# Side-chain substitutions in a minibinder against a bacterial pyridoxamine 5'-phosphate oxidase domain protein

The target, a bacterial pyridoxamine 5'-phosphate oxidase N-terminal domain-containing protein, has the sequence: MTPTEFIAFIRSHPLGVVATVSPDGAPEAALVGIAVTDAAEIVFDTSRSSRKFANLAADSRVALVVGTTEEITVQCEGRADIPHGEAAQRCRDAYFAQYPDGRQRAADPDIVHVRVRPQWVRCADYRPDGGGVTERHW

The starting design is a minibinder of 66 residues: SRRRIDVLDARARLFPQPGRLPYVRVELIVRARGRIRRVTLDFELDRGIKISDIIAAAVVVARQLL

The site includes a largely nonpolar strand surface formed by target Leu15, Val17, Ala29, Ala30, Leu31 and Val32. Beside it, a polar stretch runs from target Thr46 to the basic helix residues Arg51 and Lys52. The binder meets these surfaces with its third strand, its helix and its loops.

All structures here are computed, and every judgement of binding rests on a prediction of interface quality rather than a measurement. Each round makes substitutions in the template, the best binder design so far.

1. Glu44Tyr/Gln64Arg alters the third strand and the helix. Binder Glu44 pairs its backbone with target Ala29, hydrogen-bonds to the backbone of target Arg51 and Lys52, and forms a salt bridge with that lysine; binder Gln64 hydrogen-bonds to target Tyr126. The pair is predicted to be damaging. The variant cannot be placed reliably, possibly because tyrosine cannot reproduce the carboxylate's interactions, although either substitution could be responsible.

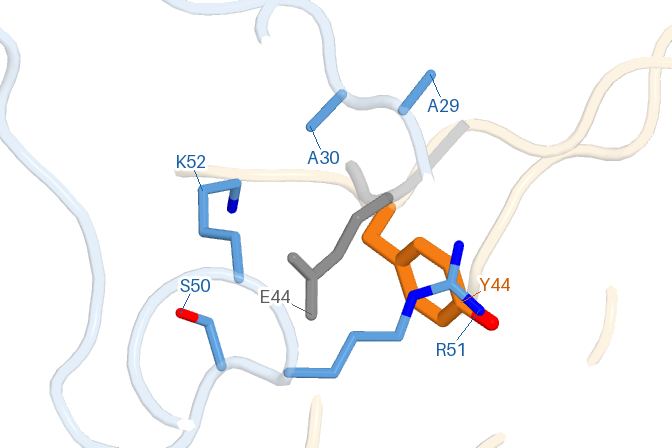
Glu44Tyr overlaid on the template's pose, with the old side chain gray, the new one orange, and target residues, including Ala29, Arg51 and Lys52, blue. These views use one predicted model apiece and draw its polar contacts as dashes; the text goes by what most predictions agree on, which may be fewer bonds.

2. Arg47Gln/Ile49Leu changes a loop in which binder Arg47 forms a salt bridge with target Asp108 and binder Ile49 rests against target Leu31 and Val32. The variant is predicted to bind worse. Its position on the target is uncertain, and the lost charge cannot be separated from the altered side-chain branching.

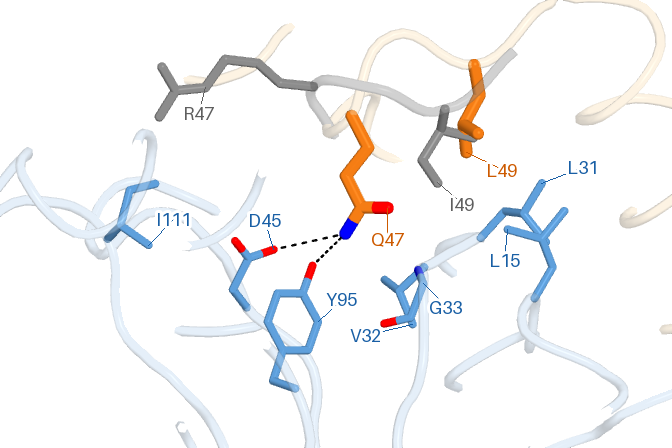
Arg47Gln/Ile49Leu with target Leu31, Val32 and neighbouring residues.

3. Asp46Glu lengthens a loop residue that hydrogen-bonds to target Thr46 and forms a salt bridge with target Lys52. A large predicted gain makes this the template. Glutamate keeps both interactions and also packs against target Thr46, while binder Gln64 gains contact with target Thr73. The extra methylene may let the acid sit more snugly.

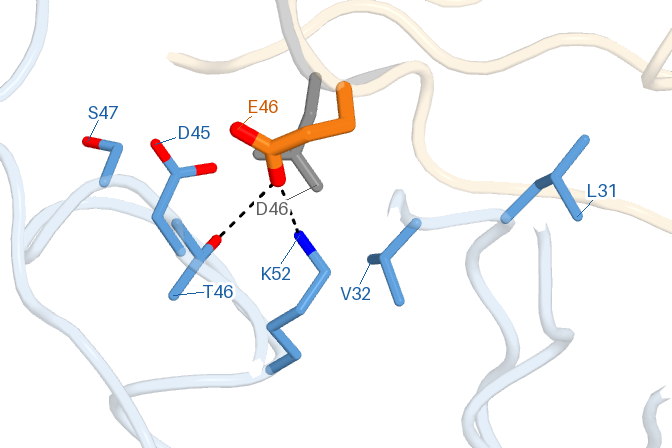
Asp46Glu beside target Thr46 and Lys52.

4. Asp53Ser shortens a helix residue lying against target Leu15. The change is predicted to be deleterious. Serine only grazes target Leu15 and Leu31, suggesting that it is too short to maintain the packing.

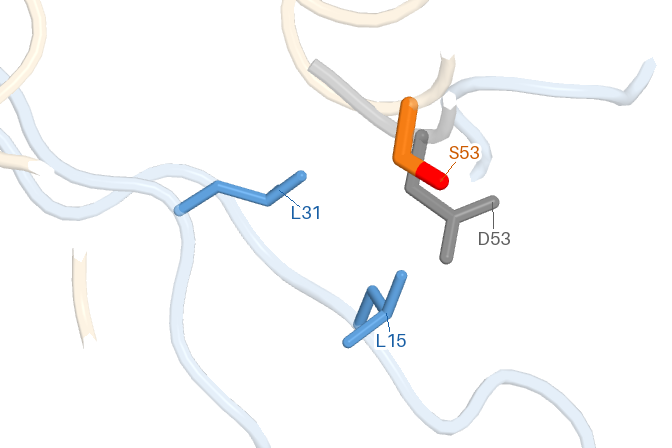
Asp53Ser with target Leu15 and Leu31.

5. Arg3Tyr/Gln17Asp replaces two loop residues, of which the arginine touches target Tyr126 and the glutamine has no consistent partner. The pair is predicted to be beneficial and is carried forward. Binder Tyr3 makes no lasting contact, but Asp17 forms a salt bridge with target Arg51, and binder Gln64 hydrogen-bonds to target Tyr126. The new charge pair is a plausible cause, though it is not tested alone.

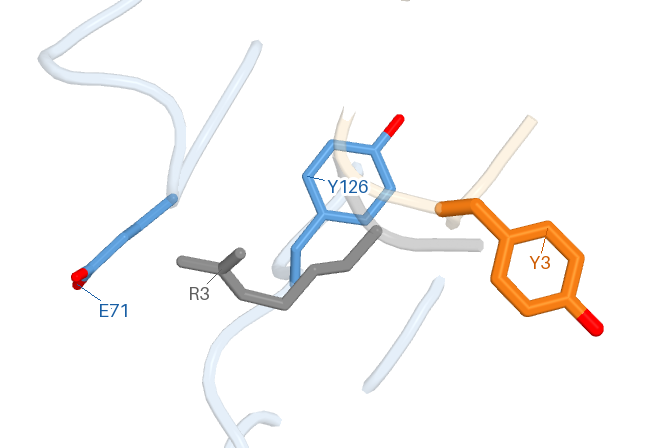
Arg3Tyr with target Glu71 and Tyr126.

6. Phe43Tyr adds a hydroxyl to the third-strand ring that covers target Val17, Ala29 and Ala30. The result is a predicted loss. Tyrosine touches the same residues, so the cost may lie in bringing a polar group onto a nonpolar patch.

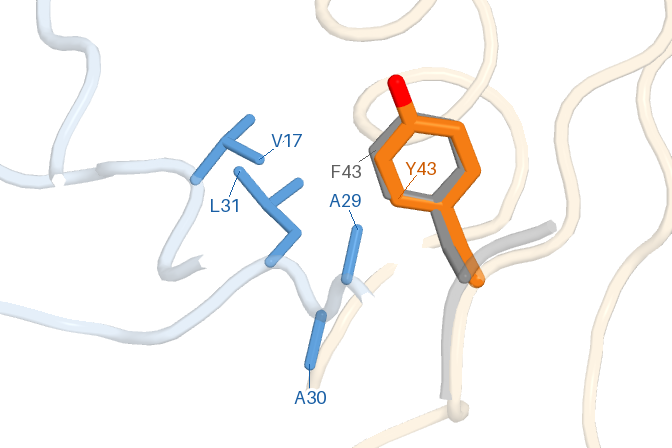
Phe43Tyr among target Val17, Ala29, Ala30 and Leu31.

7. Asp17Gln/Glu46Asp reverts the loop acids that pair with target Arg51 and Lys52, respectively. This design is predicted to bind far worse. Binder Asp46 retains the glutamate's contacts, but Gln17 loses the salt bridge. Binder Arg20 also loses its packing against target Arg51, while binder Leu21 gains contact with target Ser47. Disengagement from the target arginine probably contributes.

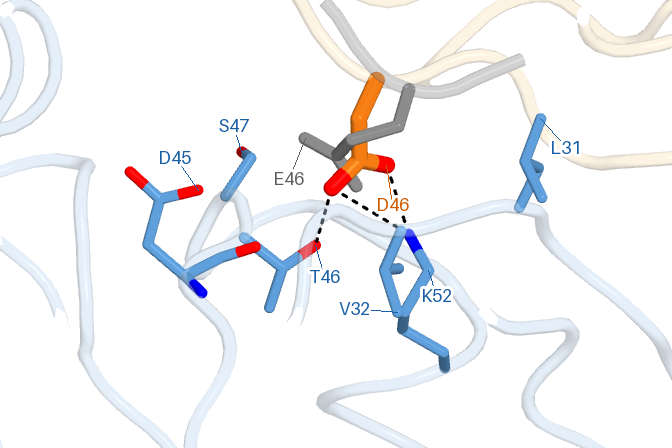
Glu46Asp with target Thr46, Ser47 and Lys52.

8. Arg47His replaces the loop arginine, which in this template forms salt bridges with target Asp108 and Asp110. The substitution is predicted to be neutral and is not kept. Histidine merely brushes target Arg105, and binder Val60 gains contact with target Thr68. The salt bridges therefore appear dispensable.

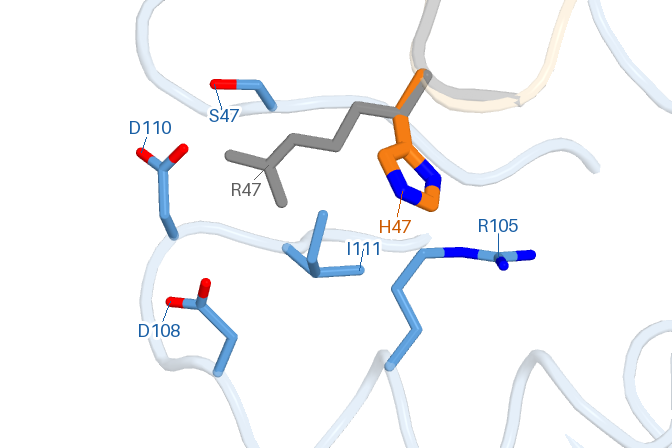
Arg47His near target Arg105, Asp108 and Asp110.

9. Glu44Gln/Val60Ala neutralises the strand acid bound to target Arg51 and Lys52 and trims a helix residue that skims target Val65, Gly67, Thr68 and Thr73. A large predicted loss follows. No dependable binding arrangement emerges. Given the valine's marginal contacts, the missing charge is the likelier cause.

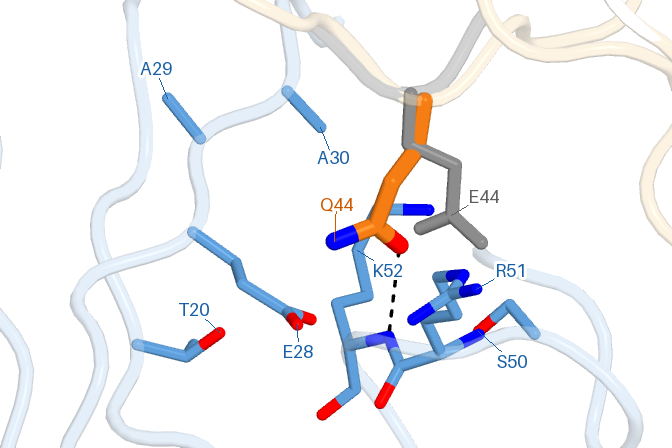
Glu44Gln with target Ala29, Ser50, Arg51 and Lys52.

10. Arg2Tyr/Glu46Ile changes a loop arginine with no regular partner and the acid that engages target Thr46 and Lys52. The combination is predicted to be severely damaging. The modelled complex is unreliable, perhaps because an isoleucine side chain can form neither the hydrogen bond nor the salt bridge.

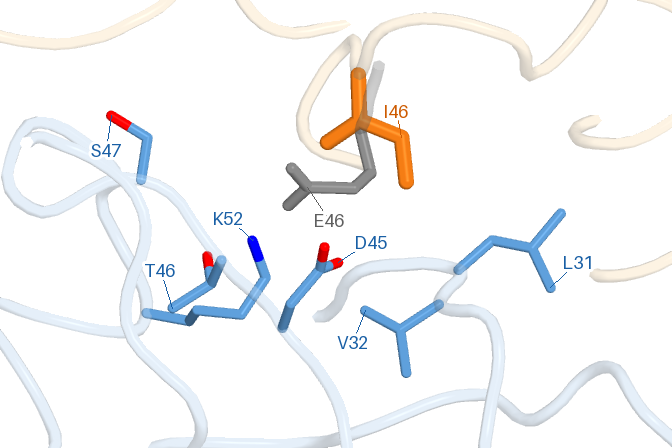
Glu46Ile beside target Thr46 and Lys52.

11. Arg20Lys/Glu46Asp exchanges a loop arginine lying against the like-charged target Arg51 and shortens the acid at target Thr46 and Lys52. The pair is predicted to be tolerated, and the template stands. Binder Lys20 remains near target Arg51, binder Asp46 keeps the polar bonds without the packing, and binder Leu21 reaches target Ser47. Either lysine offsets the shorter acid, or glutamate's advantage in round 3 depends on context.

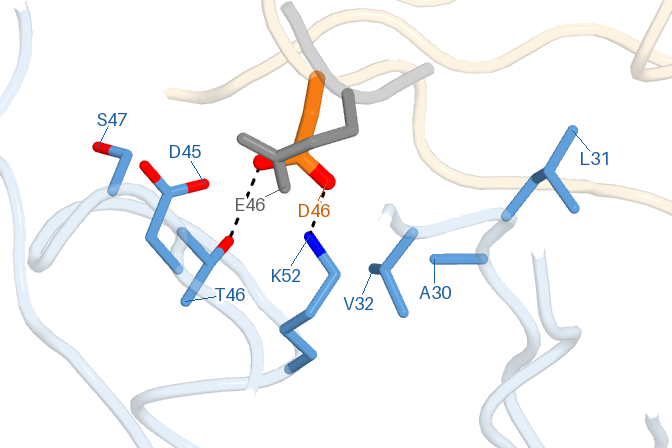
Glu46Asp with target Val32, Thr46, Ser47 and Lys52.

12. Glu44Gln/Asp53Arg removes the strand charge paired with target Lys52 and reverses the helix charge next to target Leu15. Binding is predicted to be much worse. The variant has no trustworthy placement. The glutamine shared with round 9 points to binder position 44, although the bulky arginine may add a penalty.

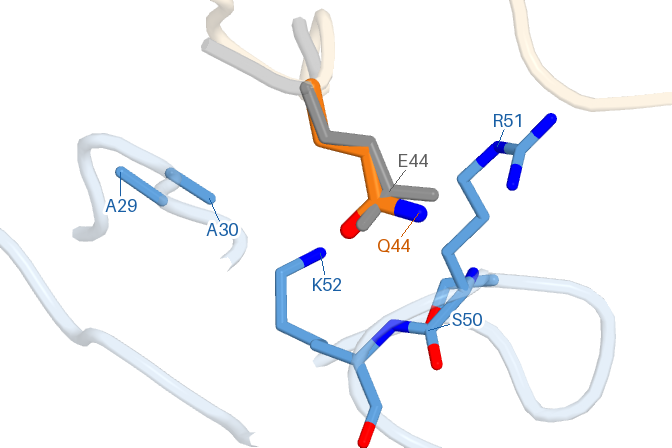
Glu44Gln superimposed on the template's pose, with target Ala29, Arg51 and Lys52.

13. Arg20Tyr/Tyr23Val replaces the loop arginine against target Arg51 and a second-strand tyrosine with no persistent target contact. The pair is predicted to be advantageous and enters the template. Binder Tyr20 lies against target Ser50 and Arg51, while binder Val23 remains unengaged. Relief of charge repulsion, together with ring packing, may explain the gain, but an indirect effect of the valine is possible.

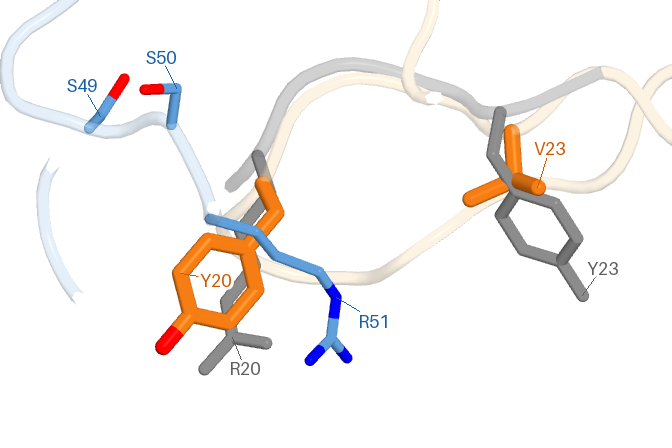
Arg20Tyr/Tyr23Val with target Ser49, Ser50 and Arg51.

14. Glu44Asp/Glu46Arg alters both acids that pair with target Lys52, shortening one and reversing the charge of the other. This is predicted to be strongly deleterious. New contacts cannot be assigned with confidence, but arginine would be expected to repel the lysine, and aspartate may not reach the target backbone.

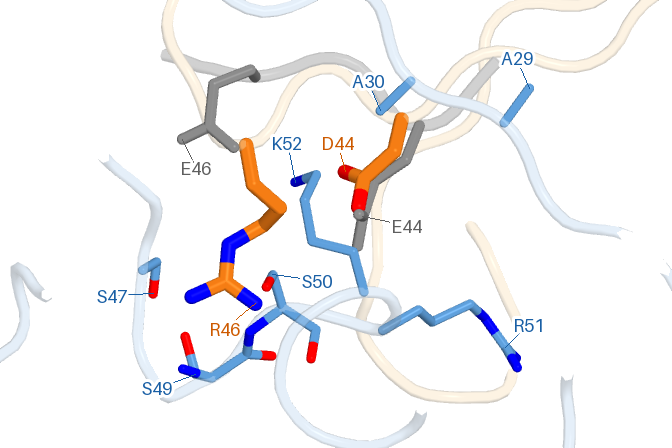
Glu44Asp/Glu46Arg overlaid on the template's pose, with target Ser50, Arg51 and Lys52.

15. Glu44Tyr/Arg63His replaces the strand acid at target Arg51 and Lys52 and a helix arginine touching target Tyr126. The predicted loss is large. As in round 1, a design with tyrosine at position 44 finds no well-defined orientation, which again implicates the missing carboxylate without isolating it.

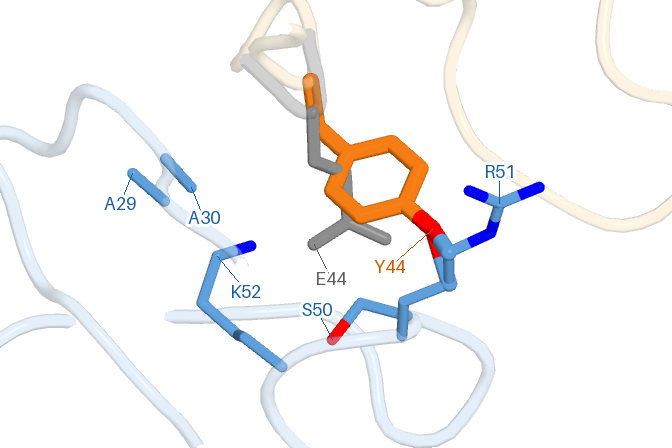
Glu44Tyr with target Ala29, Ser50, Arg51 and Lys52.

16. Arg4Lys/Leu21Phe changes a loop arginine that forms a salt bridge with target Glu71 and a loop leucine resting on target Ser50. The variant is predicted to bind much worse. Lysine loses the bridge, while phenylalanine touches target Ser47 and Ser50. Binder Arg47 and Ile49 lose contact with target Asp108 and Val32, respectively, suggesting that the larger ring may displace their loop.

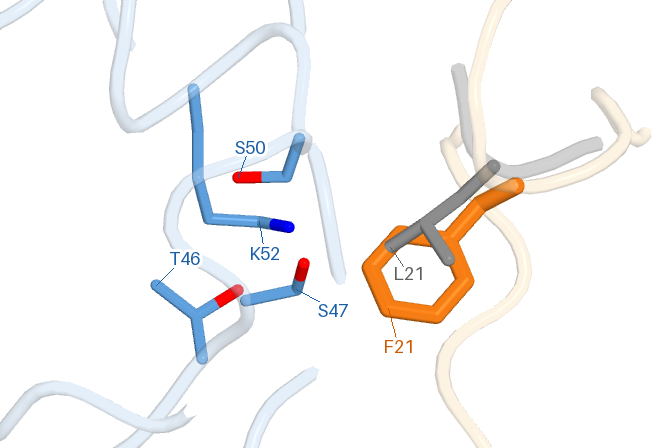
Leu21Phe beside target Ser47 and Ser50.

17. Ala57Ile enlarges a helix residue facing target Leu31. It is predicted to be highly damaging. Isoleucine touches target Val17 as well as Leu31, so the contacts alone do not explain the loss. Its branched bulk may prevent the helix from seating closely.

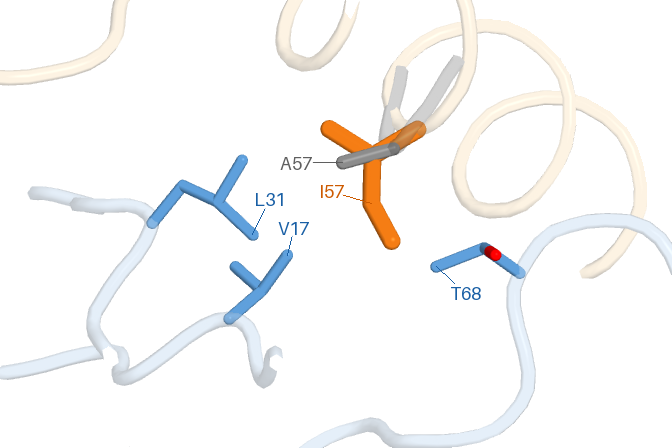
Ala57Ile with target Val17, Leu31 and Thr68.

18. Glu46Arg reverses the loop charge that engages target Thr46 and Lys52. On its own it brings a large predicted loss. No convincing complex is modelled, consistent with repulsion replacing the salt bridge. This substitution could thus account for round 14, leaving the effect of Glu44Asp unresolved.

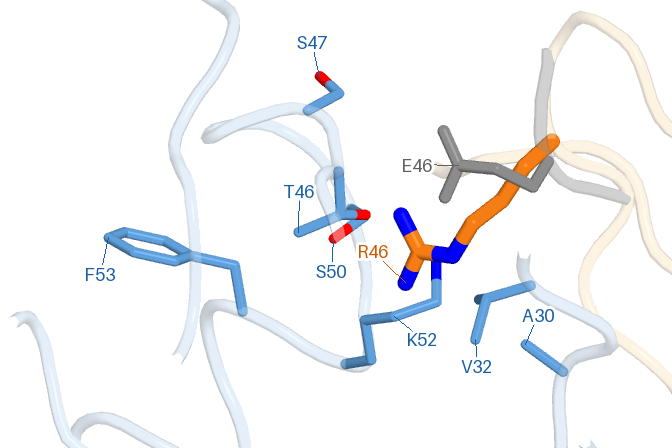
Glu46Arg superimposed on the template's pose, with target Thr46, Ser47 and Lys52.

The best design is the template from round 13, which carries Arg3Tyr/Gln17Asp/Arg20Tyr/Tyr23Val/Asp46Glu. Its interface is modelled with confidence, and it is predicted to bind far better than the starting design.

Its sequence is: SRYRIDVLDARARLFPDPGYLPVVRVELIVRARGRIRRVTLDFELERGIKISDIIAAAVVVARQLL

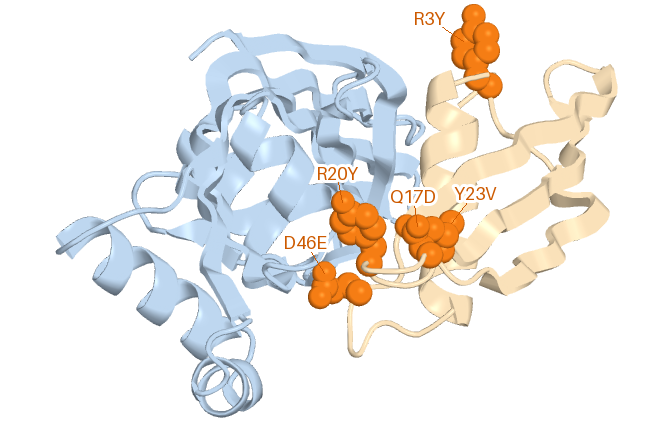
The final complex, with the target pale blue, the binder pale orange and the side chains that differ from the start as orange spheres.

The predictions favor, above all, acidic side chains around target Arg51 and Lys52. Binder Glu44 and Glu46 share the lysine, and binder Asp17 pairs with the arginine. Every variant lacking Glu44 is predicted to bind worse, although each carries a second substitution. At binder position 46, glutamate is the safest choice, aspartate is sometimes tolerated, and arginine and probably isoleucine should be avoided. An uncharged ring at binder position 20 appears preferable to a positive charge.

On the nonpolar strands, the predictions favor a close fit, with binder Phe43, Ile49, Ile54, Ala57 and Val61 covering the surface around target Val17 and Leu31. The binder fares better with a ring lacking a hydroxyl at position 43, a small side chain at 57, and aspartate rather than the shorter serine at 53. By contrast, the salt bridges of binder Arg47 can be given up, at least for histidine, with little predicted change.